Editing a minibinder against a Tritonibacter nucleotidyltransferase family protein

The target, a nucleotidyltransferase family protein from Tritonibacter or possibly one domain of it: MTEDEFLTVVRGNPVVDQVLDGLSATGLKDAWLVAGCLFQTVWNQQTGRPPEFGITDYDVFYFDASDLSWEAEDEAIQRALQELGEVDADIEIRNQARVHLWYEVKFGIPYKPLSRATEGVDRFLAKACMVGVRKTERAGYEVYAPQGFRDLQDLTVRPAEHETFDPVTYRKKAKKWLEFWPELRVIDASAA

The starting binder, 64 residues long: GRTPKDYLDDEMFRLYSRLLKQGKTDLAKQLAPIIHALSKTDDEIPPDIAAAYQRVVAAYEASQ

Folding the sequences together gives this model.
């Protein structure tokens, strides 16, 4: 699977295409459409399902360290959702500059401050999940895929290799994914 | 799709941020382990977690 093939597939999901078209107008700094809505659209294509099948969340990461307060994030999210208008989906927007402020409270694990939105993508549980797309100023697209597309093309769910990886959460997510996509080949988290 | 657990998690973090901003560190210290405990549950909200959270909410409201 090439980058152009990946873009063609994910843009075939009308919600993905709509959100990508609207991201620049939101004013969100360093904004990317990421994760579930992208790799699940590829799984749908590879398994002959409708593009939106099983997709419940459309995740947007952005990075703005100018005001790390919860209120500033909430205001940015509300404004962005207004600019996107009516989207027939649940859009989740999160400032990647704030993750270290809440991650340790929630999960009990230290989290080093990030410096850009794509570093949040590097922290996903499976290598195939490490994907992001944004529309550029010239009506082109930029793709972030540090693990490439081989696992996506091969329906392979492979554990990530980073300090915040949690095998219990990985197994729970993989089990839920298998309910929708039983064709997935899930690699055991204990396999090195 | 957002679950009742997801909405409660957001509500708890909203209060946590307010407690820190107001310097109510004792209440924030009470809330943090409740947030952590909720993160360990699947999609349901255990009644003991909900009750513990409501006690923090009541103490916060009384302090206003």
């Amino acid at each position: 699977m090439t980058e152009d093939e990946f873009l063609t597939v994910v843009r075939g999901n009308p919600v993905v295409d709509q959100v990508l078209d609207g991201l620049s107008a939101t004013g969100l700094k360093d904004a990317w459409l990421v994760a579930g809505c992208l790799f699940q659209t590829v799984w749908n294509q590879q398994t002959g399902r409708p593009p939106e099948f099983g997709i419940t969340d459309y995740d947007v990461f952005y990075f703005d360290a100018s005001d790390l307060s919860w209120e500033a994030e909430d205001e940015a999210i509300q404004r962005a959702l207004q600019e996107l208008g009516e989207v027939d989906a649940d859009i989740e927007i999160r400032n990647q500059a704030r993750v270290h402020l809440w991650y340790e409270v929630k999960f009990g694990i230290p989290y080093k401050p990030l410096s850009r939105a794509t570093e949040g993508v590097d922290r996903f549980l499976a290598k195939a999940c490490m994907v992001g797309v944004r529309k550029t100023e010239r009506a082109g697209y930029e793709v972030y895929a540090p693990q490439g597309f081989r696992d996506l093309q091969d329906l392979t769910v492979r554990p990530a290799e980073h300090e915040t990886f949690d095998p219990v959460t990985y197994r729970k997510k993989a089990k839920k994914w298998l309910e929708f996509w039983p064709e997935l080949r899930v690699i055991d988290a204990s396999a090195a | 799709g957002r679950t009742p657990k997801d909405y409660l998690d957001d509500e708890m973090f909203r209060l946590y941020s307010r407690l820190l901003k107001q310097g109510k560190t004792d209440l924030a210290k009470q809330l943090a382990p409740i947030i952590h405990a909720l993160s360990k549950t699947d999609d349901e909200i255990p009644p003991d977690i909900a009750a513990a959270y409501q006690r923090v909410v009541a103490a916060y409201e009384a302090s206003q």

The site on the target combines aromatic and hydrophobic residues (Trp70, Trp102, Val105 and Phe107) with basic ones (Arg94, Arg98, Lys106, Lys172 and Lys176). The binder meets it with its N-terminus, its first two helices and the loop that follows them. All structures and effects described here are computed, and none has been confirmed by experiment. Each mutant is built from and compared with the parent, meaning the best design so far.

The first mutant changes aspartate 9 to glutamate in helix 1 and serine 39 to asparagine in helix 2, and is predicted to stabilize the complex greatly. Glu9 keeps the salt bridge to target Lys106 and now also lies against that residue. Asn39, like the serine, hydrogen bonds to the backbone of target Lys106 and rests against Lys106 and Phe107. The longer side chains may fit better around the lysine, though neither edit can be credited alone. Both carry forward.

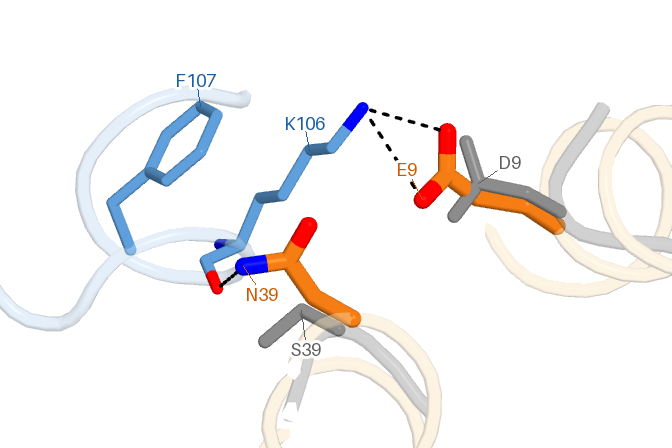
Aspartate 9 to glutamate and serine 39 to asparagine, with old side chains in gray, new ones in orange, and target Lys106 and Phe107 in blue. In every panel, a dashed line is a polar contact in that particular model; the text follows the consensus of the predictions, so the two can differ.

Changing glutamate 9 to lysine is predicted to destabilize the complex severely. The binder can no longer be placed reliably, probably because a salt bridge with target Lys106 gives way to repulsion between positive charges. Glu9 stays.

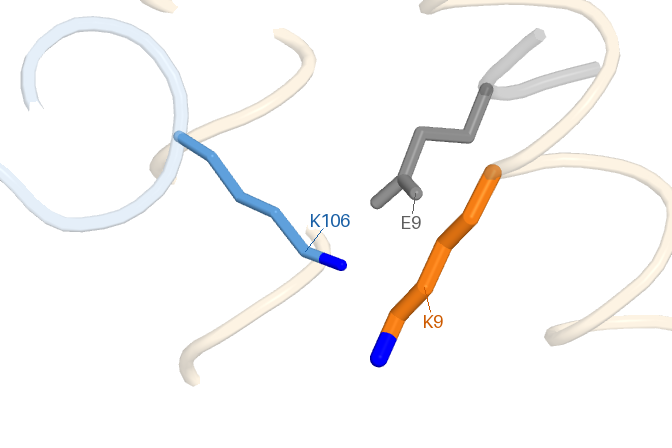
Glutamate 9 to lysine, beside target Lys106.

Next, lysine 5 to glutamate in helix 1 is paired with histidine 36 to leucine in helix 2. Together they are predicted to destabilize the complex. Lys5 sits near the like charge of target Lys172, whereas Glu5 finds no lasting partner. Leu36 keeps the histidine's contact with target Phe107 but loses its hydrogen bond to the Lys106 backbone. This mutant cannot show which edit is costly, and the parent stands.

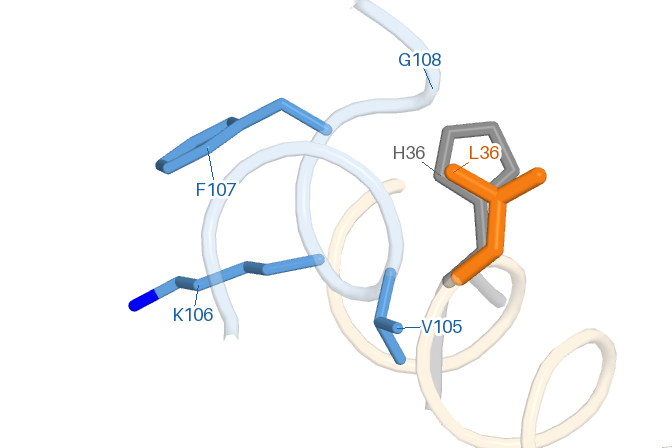
Histidine 36 to leucine, with target Val105, Lys106, Phe107 and Gly108.

A mutant combining glutamate 9 to methionine with asparagine 39 to glycine is predicted to destabilize the complex greatly. Its position on the target is uncertain. Methionine cannot form the salt bridge to target Lys106, and glycine has no side chain to set against Lys106 and Phe107, so either loss could contribute. Neither edit is kept.

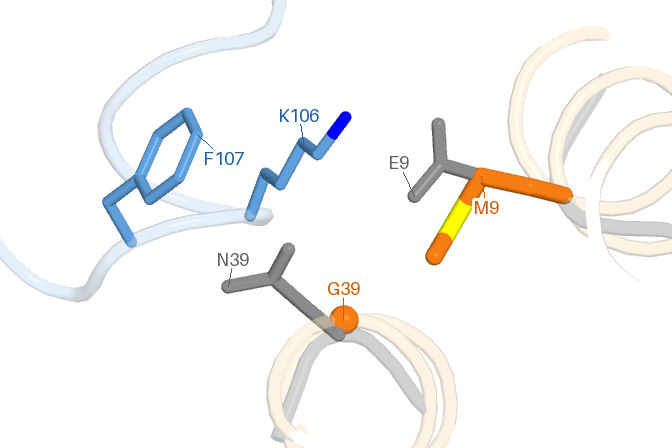
Glutamate 9 to methionine and asparagine 39 to glycine, overlaid on the parent's pose beside target Lys106 and Phe107.

With alanine 32 to phenylalanine in helix 2 and threonine 41 to tyrosine in the following loop, the prediction is a strongly destabilized complex. In the parent, Ala32 only grazes target Val105, and the backbone of Thr41 hydrogen bonds to target Lys172. The mutant has no dependable placement, perhaps because one or both rings lack room. Both edits are dropped.

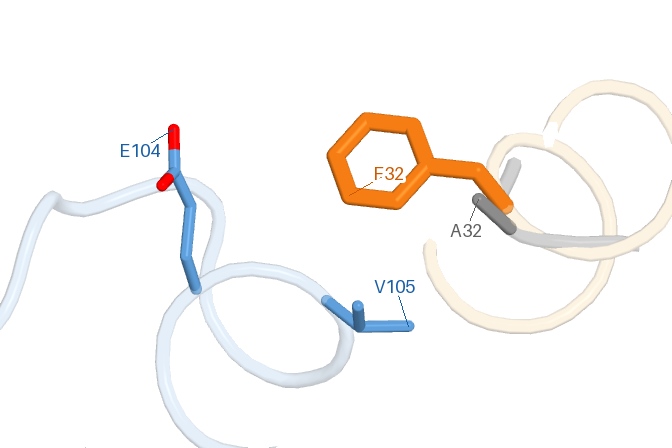
Alanine 32 to phenylalanine, near target Glu104 and Val105.

In helix 1, phenylalanine 13 to leucine is predicted to stabilize the complex. The phenylalanine touches target Trp70, Trp102, Val105 and Lys106, while the leucine reaches only Trp102. Nearby, binder Ile35 gains packing against target Lys106 and binder Glu9 loses it. The contacts do not readily explain the gain, though a smaller side chain may let the helices settle differently. Leu13 joins the parent.

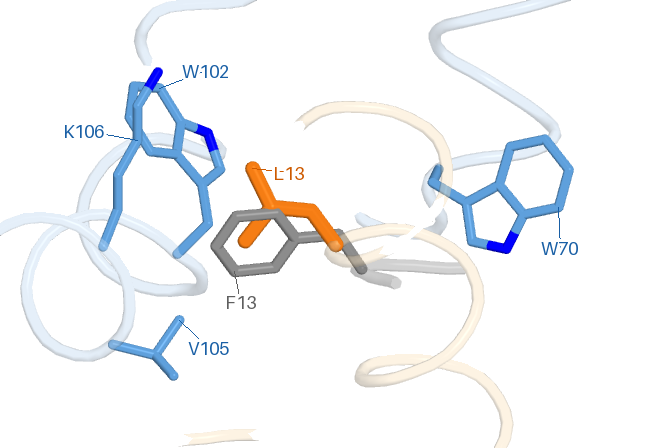
Phenylalanine 13 to leucine, among target Trp70, Trp102, Val105 and Lys106.

Made alone, asparagine 39 to glycine is predicted to destabilize the complex sharply. The asparagine's hydrogen bond and its packing against target Lys106 and Phe107 disappear, leaving only faint contact with Lys106 and Lys172. Glycine probably leaves a gap and may also loosen the helix. The parent keeps Asn39.

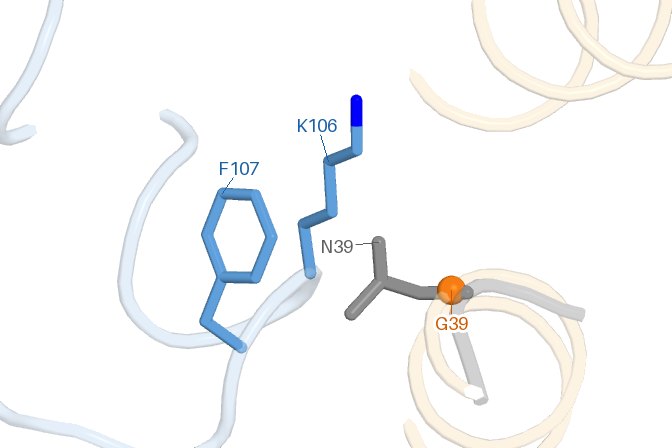
Asparagine 39 to glycine, beside target Lys106 and Phe107.

The next mutant carries glycine 1 to asparagine at the N-terminus and isoleucine 35 to threonine in helix 2. It is predicted to destabilize the complex greatly. Binder residue 1 trades backbone hydrogen bonds with target Thr56 and Asp90 for one with Asp57. Thr35 still touches target Val105 but no longer Lys106, and binder Asn39 loses its hydrogen bond. New contacts from binder Leu13 to target Val105 and Lys106, and from binder His36 to target Gly108, do not make up the difference. A smaller, polar residue at 35 may suit this hydrophobic spot poorly, but the edits are not separated, and neither carries forward.

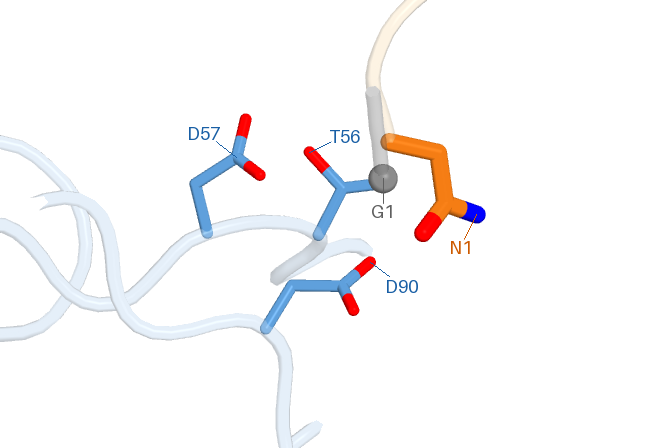
Glycine 1 to asparagine, with target Thr56, Asp57 and Asp90.

Aspartate 43 to serine, in the loop after helix 2, is predicted to leave stability about the same. The salt bridge to target Lys176 goes and nothing replaces it. That pair seems to add little, as is common for charges exposed to water. The parent is unchanged.

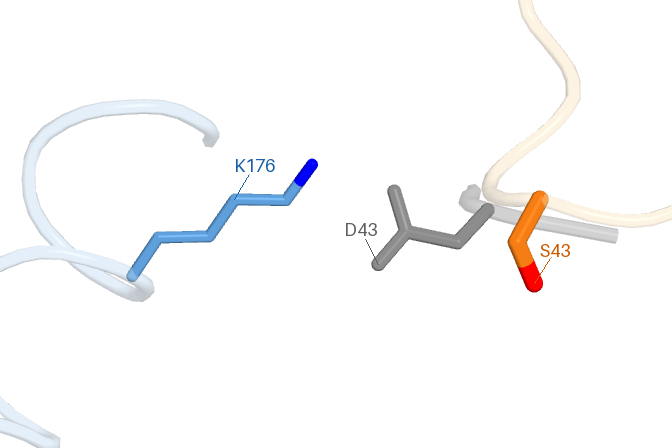
Aspartate 43 to serine, near target Lys176.

Together, serine 17 to glutamate in helix 1 and threonine 41 to alanine in the loop are predicted to stabilize the complex. Where the serine hardly reaches target Trp70, Glu17 lies against it and forms a salt bridge with target Arg98. Ala41 preserves the backbone hydrogen bond to target Lys172. The new contacts suggest a role for Glu17, although no mutant isolates it. Both edits enter the parent.

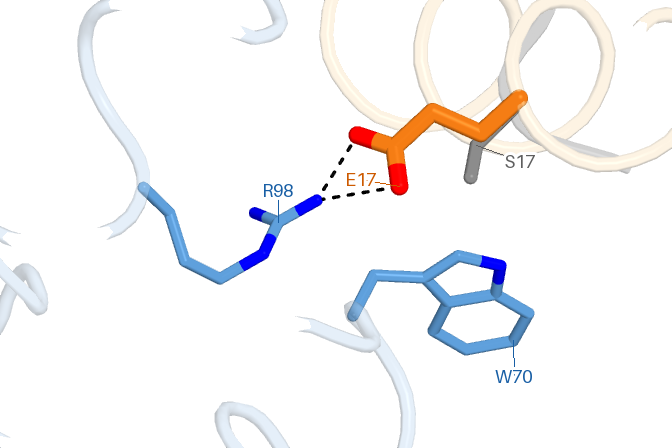
Serine 17 to glutamate, with target Trp70 and Arg98.

Little change in stability is predicted for aspartate 43 to leucine. Like serine, leucine gives up the salt bridge to target Lys176 and makes no persistent contact, which again suggests a tolerant position. Asp43 remains.

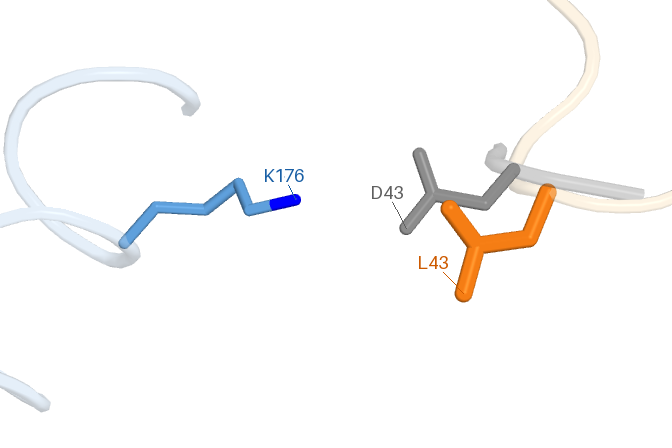
Aspartate 43 to leucine, near target Lys176.

Pairing leucine 13 to valine with asparagine 39 to leucine is predicted to destabilize the complex severely. No reliable bound arrangement emerges. Valine is shorter, less suited to helices and may fall short of target Trp102, while a branched, nonpolar leucine may fit poorly beside target Lys106 and Phe107. The pair is discarded.

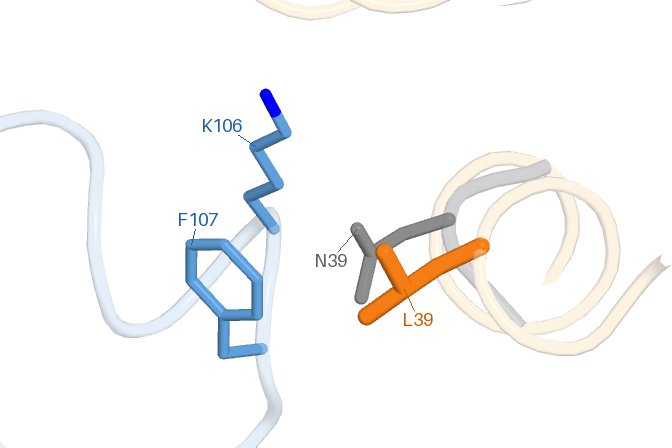
Asparagine 39 to leucine, beside target Lys106 and Phe107.

Glycine 1 to threonine is predicted to be roughly neutral for the complex. The backbone hydrogen bond with target Thr56 is lost, those to Asp57 and Asp90 persist, and the new hydroxyl bonds to Asp90. Either the exchange is even or these bonds matter little. The parent retains Gly1.

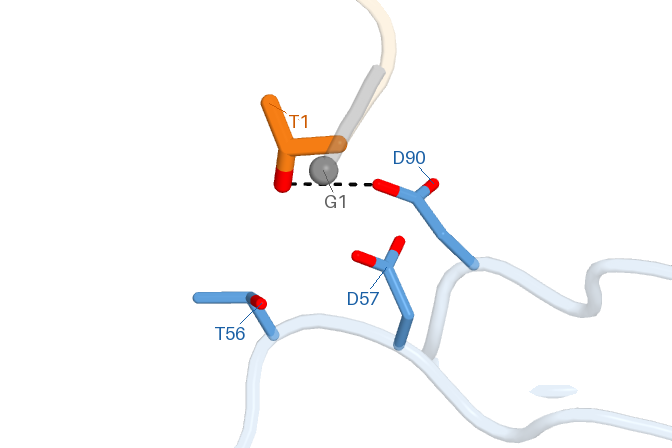
Glycine 1 to threonine, with target Thr56, Asp57 and Asp90.

Changing asparagine 39 to glutamate leaves predicted stability essentially unchanged. Glu39 loses the hydrogen bond to the backbone of target Lys106 but still rests against Lys106 and Phe107, and its own backbone bonds to target Lys172. Set beside the glycine result, this suggests that filling the space matters more than that particular hydrogen bond. Asn39 stays.

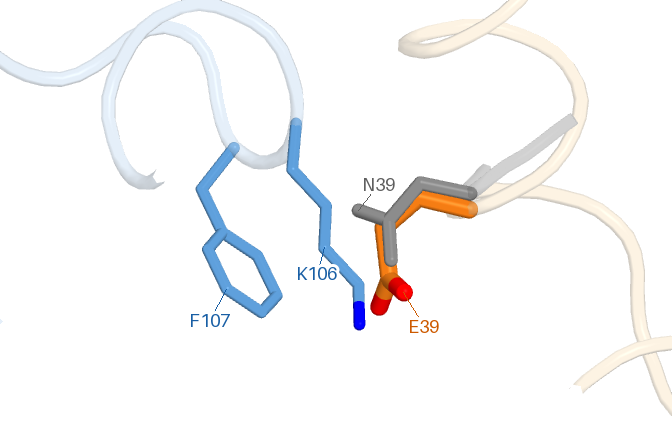
Asparagine 39 to glutamate, beside target Lys106 and Phe107.

On its own, histidine 36 to leucine is predicted to stabilize the complex. Leu36 gives up the hydrogen bond to the backbone of target Lys106 while staying against Phe107, and binder Leu13 gains contact with Lys106. A nonpolar neighbor may suit the target's phenyl ring better. The earlier loss with this edit could therefore reflect its partner, lysine 5 to glutamate, or the different parent. Leu36 is kept.

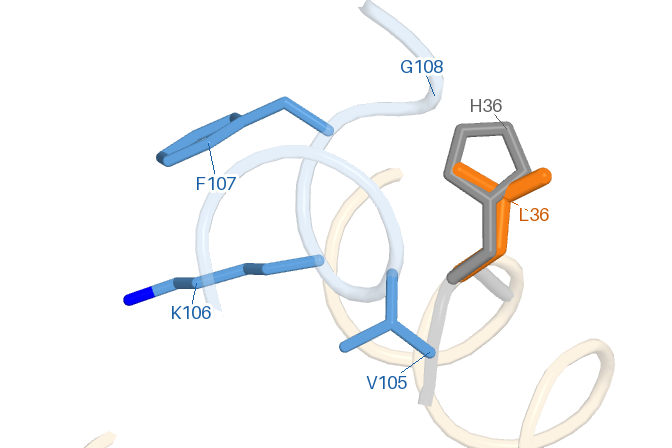
Histidine 36 to leucine, with target Val105, Lys106, Phe107 and Gly108.

That mutant is the best design overall, and its sequence is: GRTPKDYLEDEMLRLYERLLKQGKTDLAKQLAPIILALNKADDEIPPDIAAAYQRVVAAYEASQ

It differs from the start by Glu9, Leu13, Glu17, Leu36, Asn39 and Ala41. Its complex is modelled with confidence and is predicted to be far more stable than the starting one.

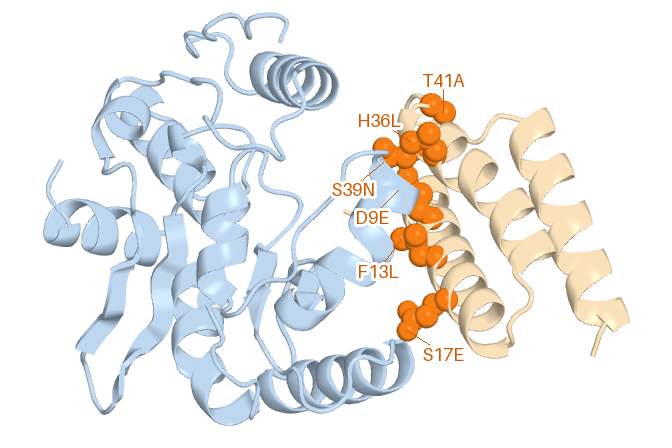
The whole final complex, with the target in pale blue, the binder in pale orange and the side chains that differ from the start as orange spheres.

Against this target, the predictions favor hydrophobic packing bordered by acidic side chains. On helix 1, binder Glu9, Asp10 and Glu17 pair with target Lys106, Arg94 and Arg98 respectively, and leucine is preferred to phenylalanine at position 13, against target Trp102. On helix 2, the favored residues are isoleucine at 35 against target Val105, leucine at 36 against target Phe107, and at 39 a polar side chain large enough to pack, such as asparagine or glutamate. Binder position 43 appears tolerant, and position 1 accepts threonine. The predictions argue most directly against lysine at 9 and glycine at 39. They also caution against glutamate at 5, methionine at 9, valine at 13, leucine at 39, aromatic rings at 32 and 41, asparagine at 1 and threonine at 35, though each of these is seen only alongside another edit.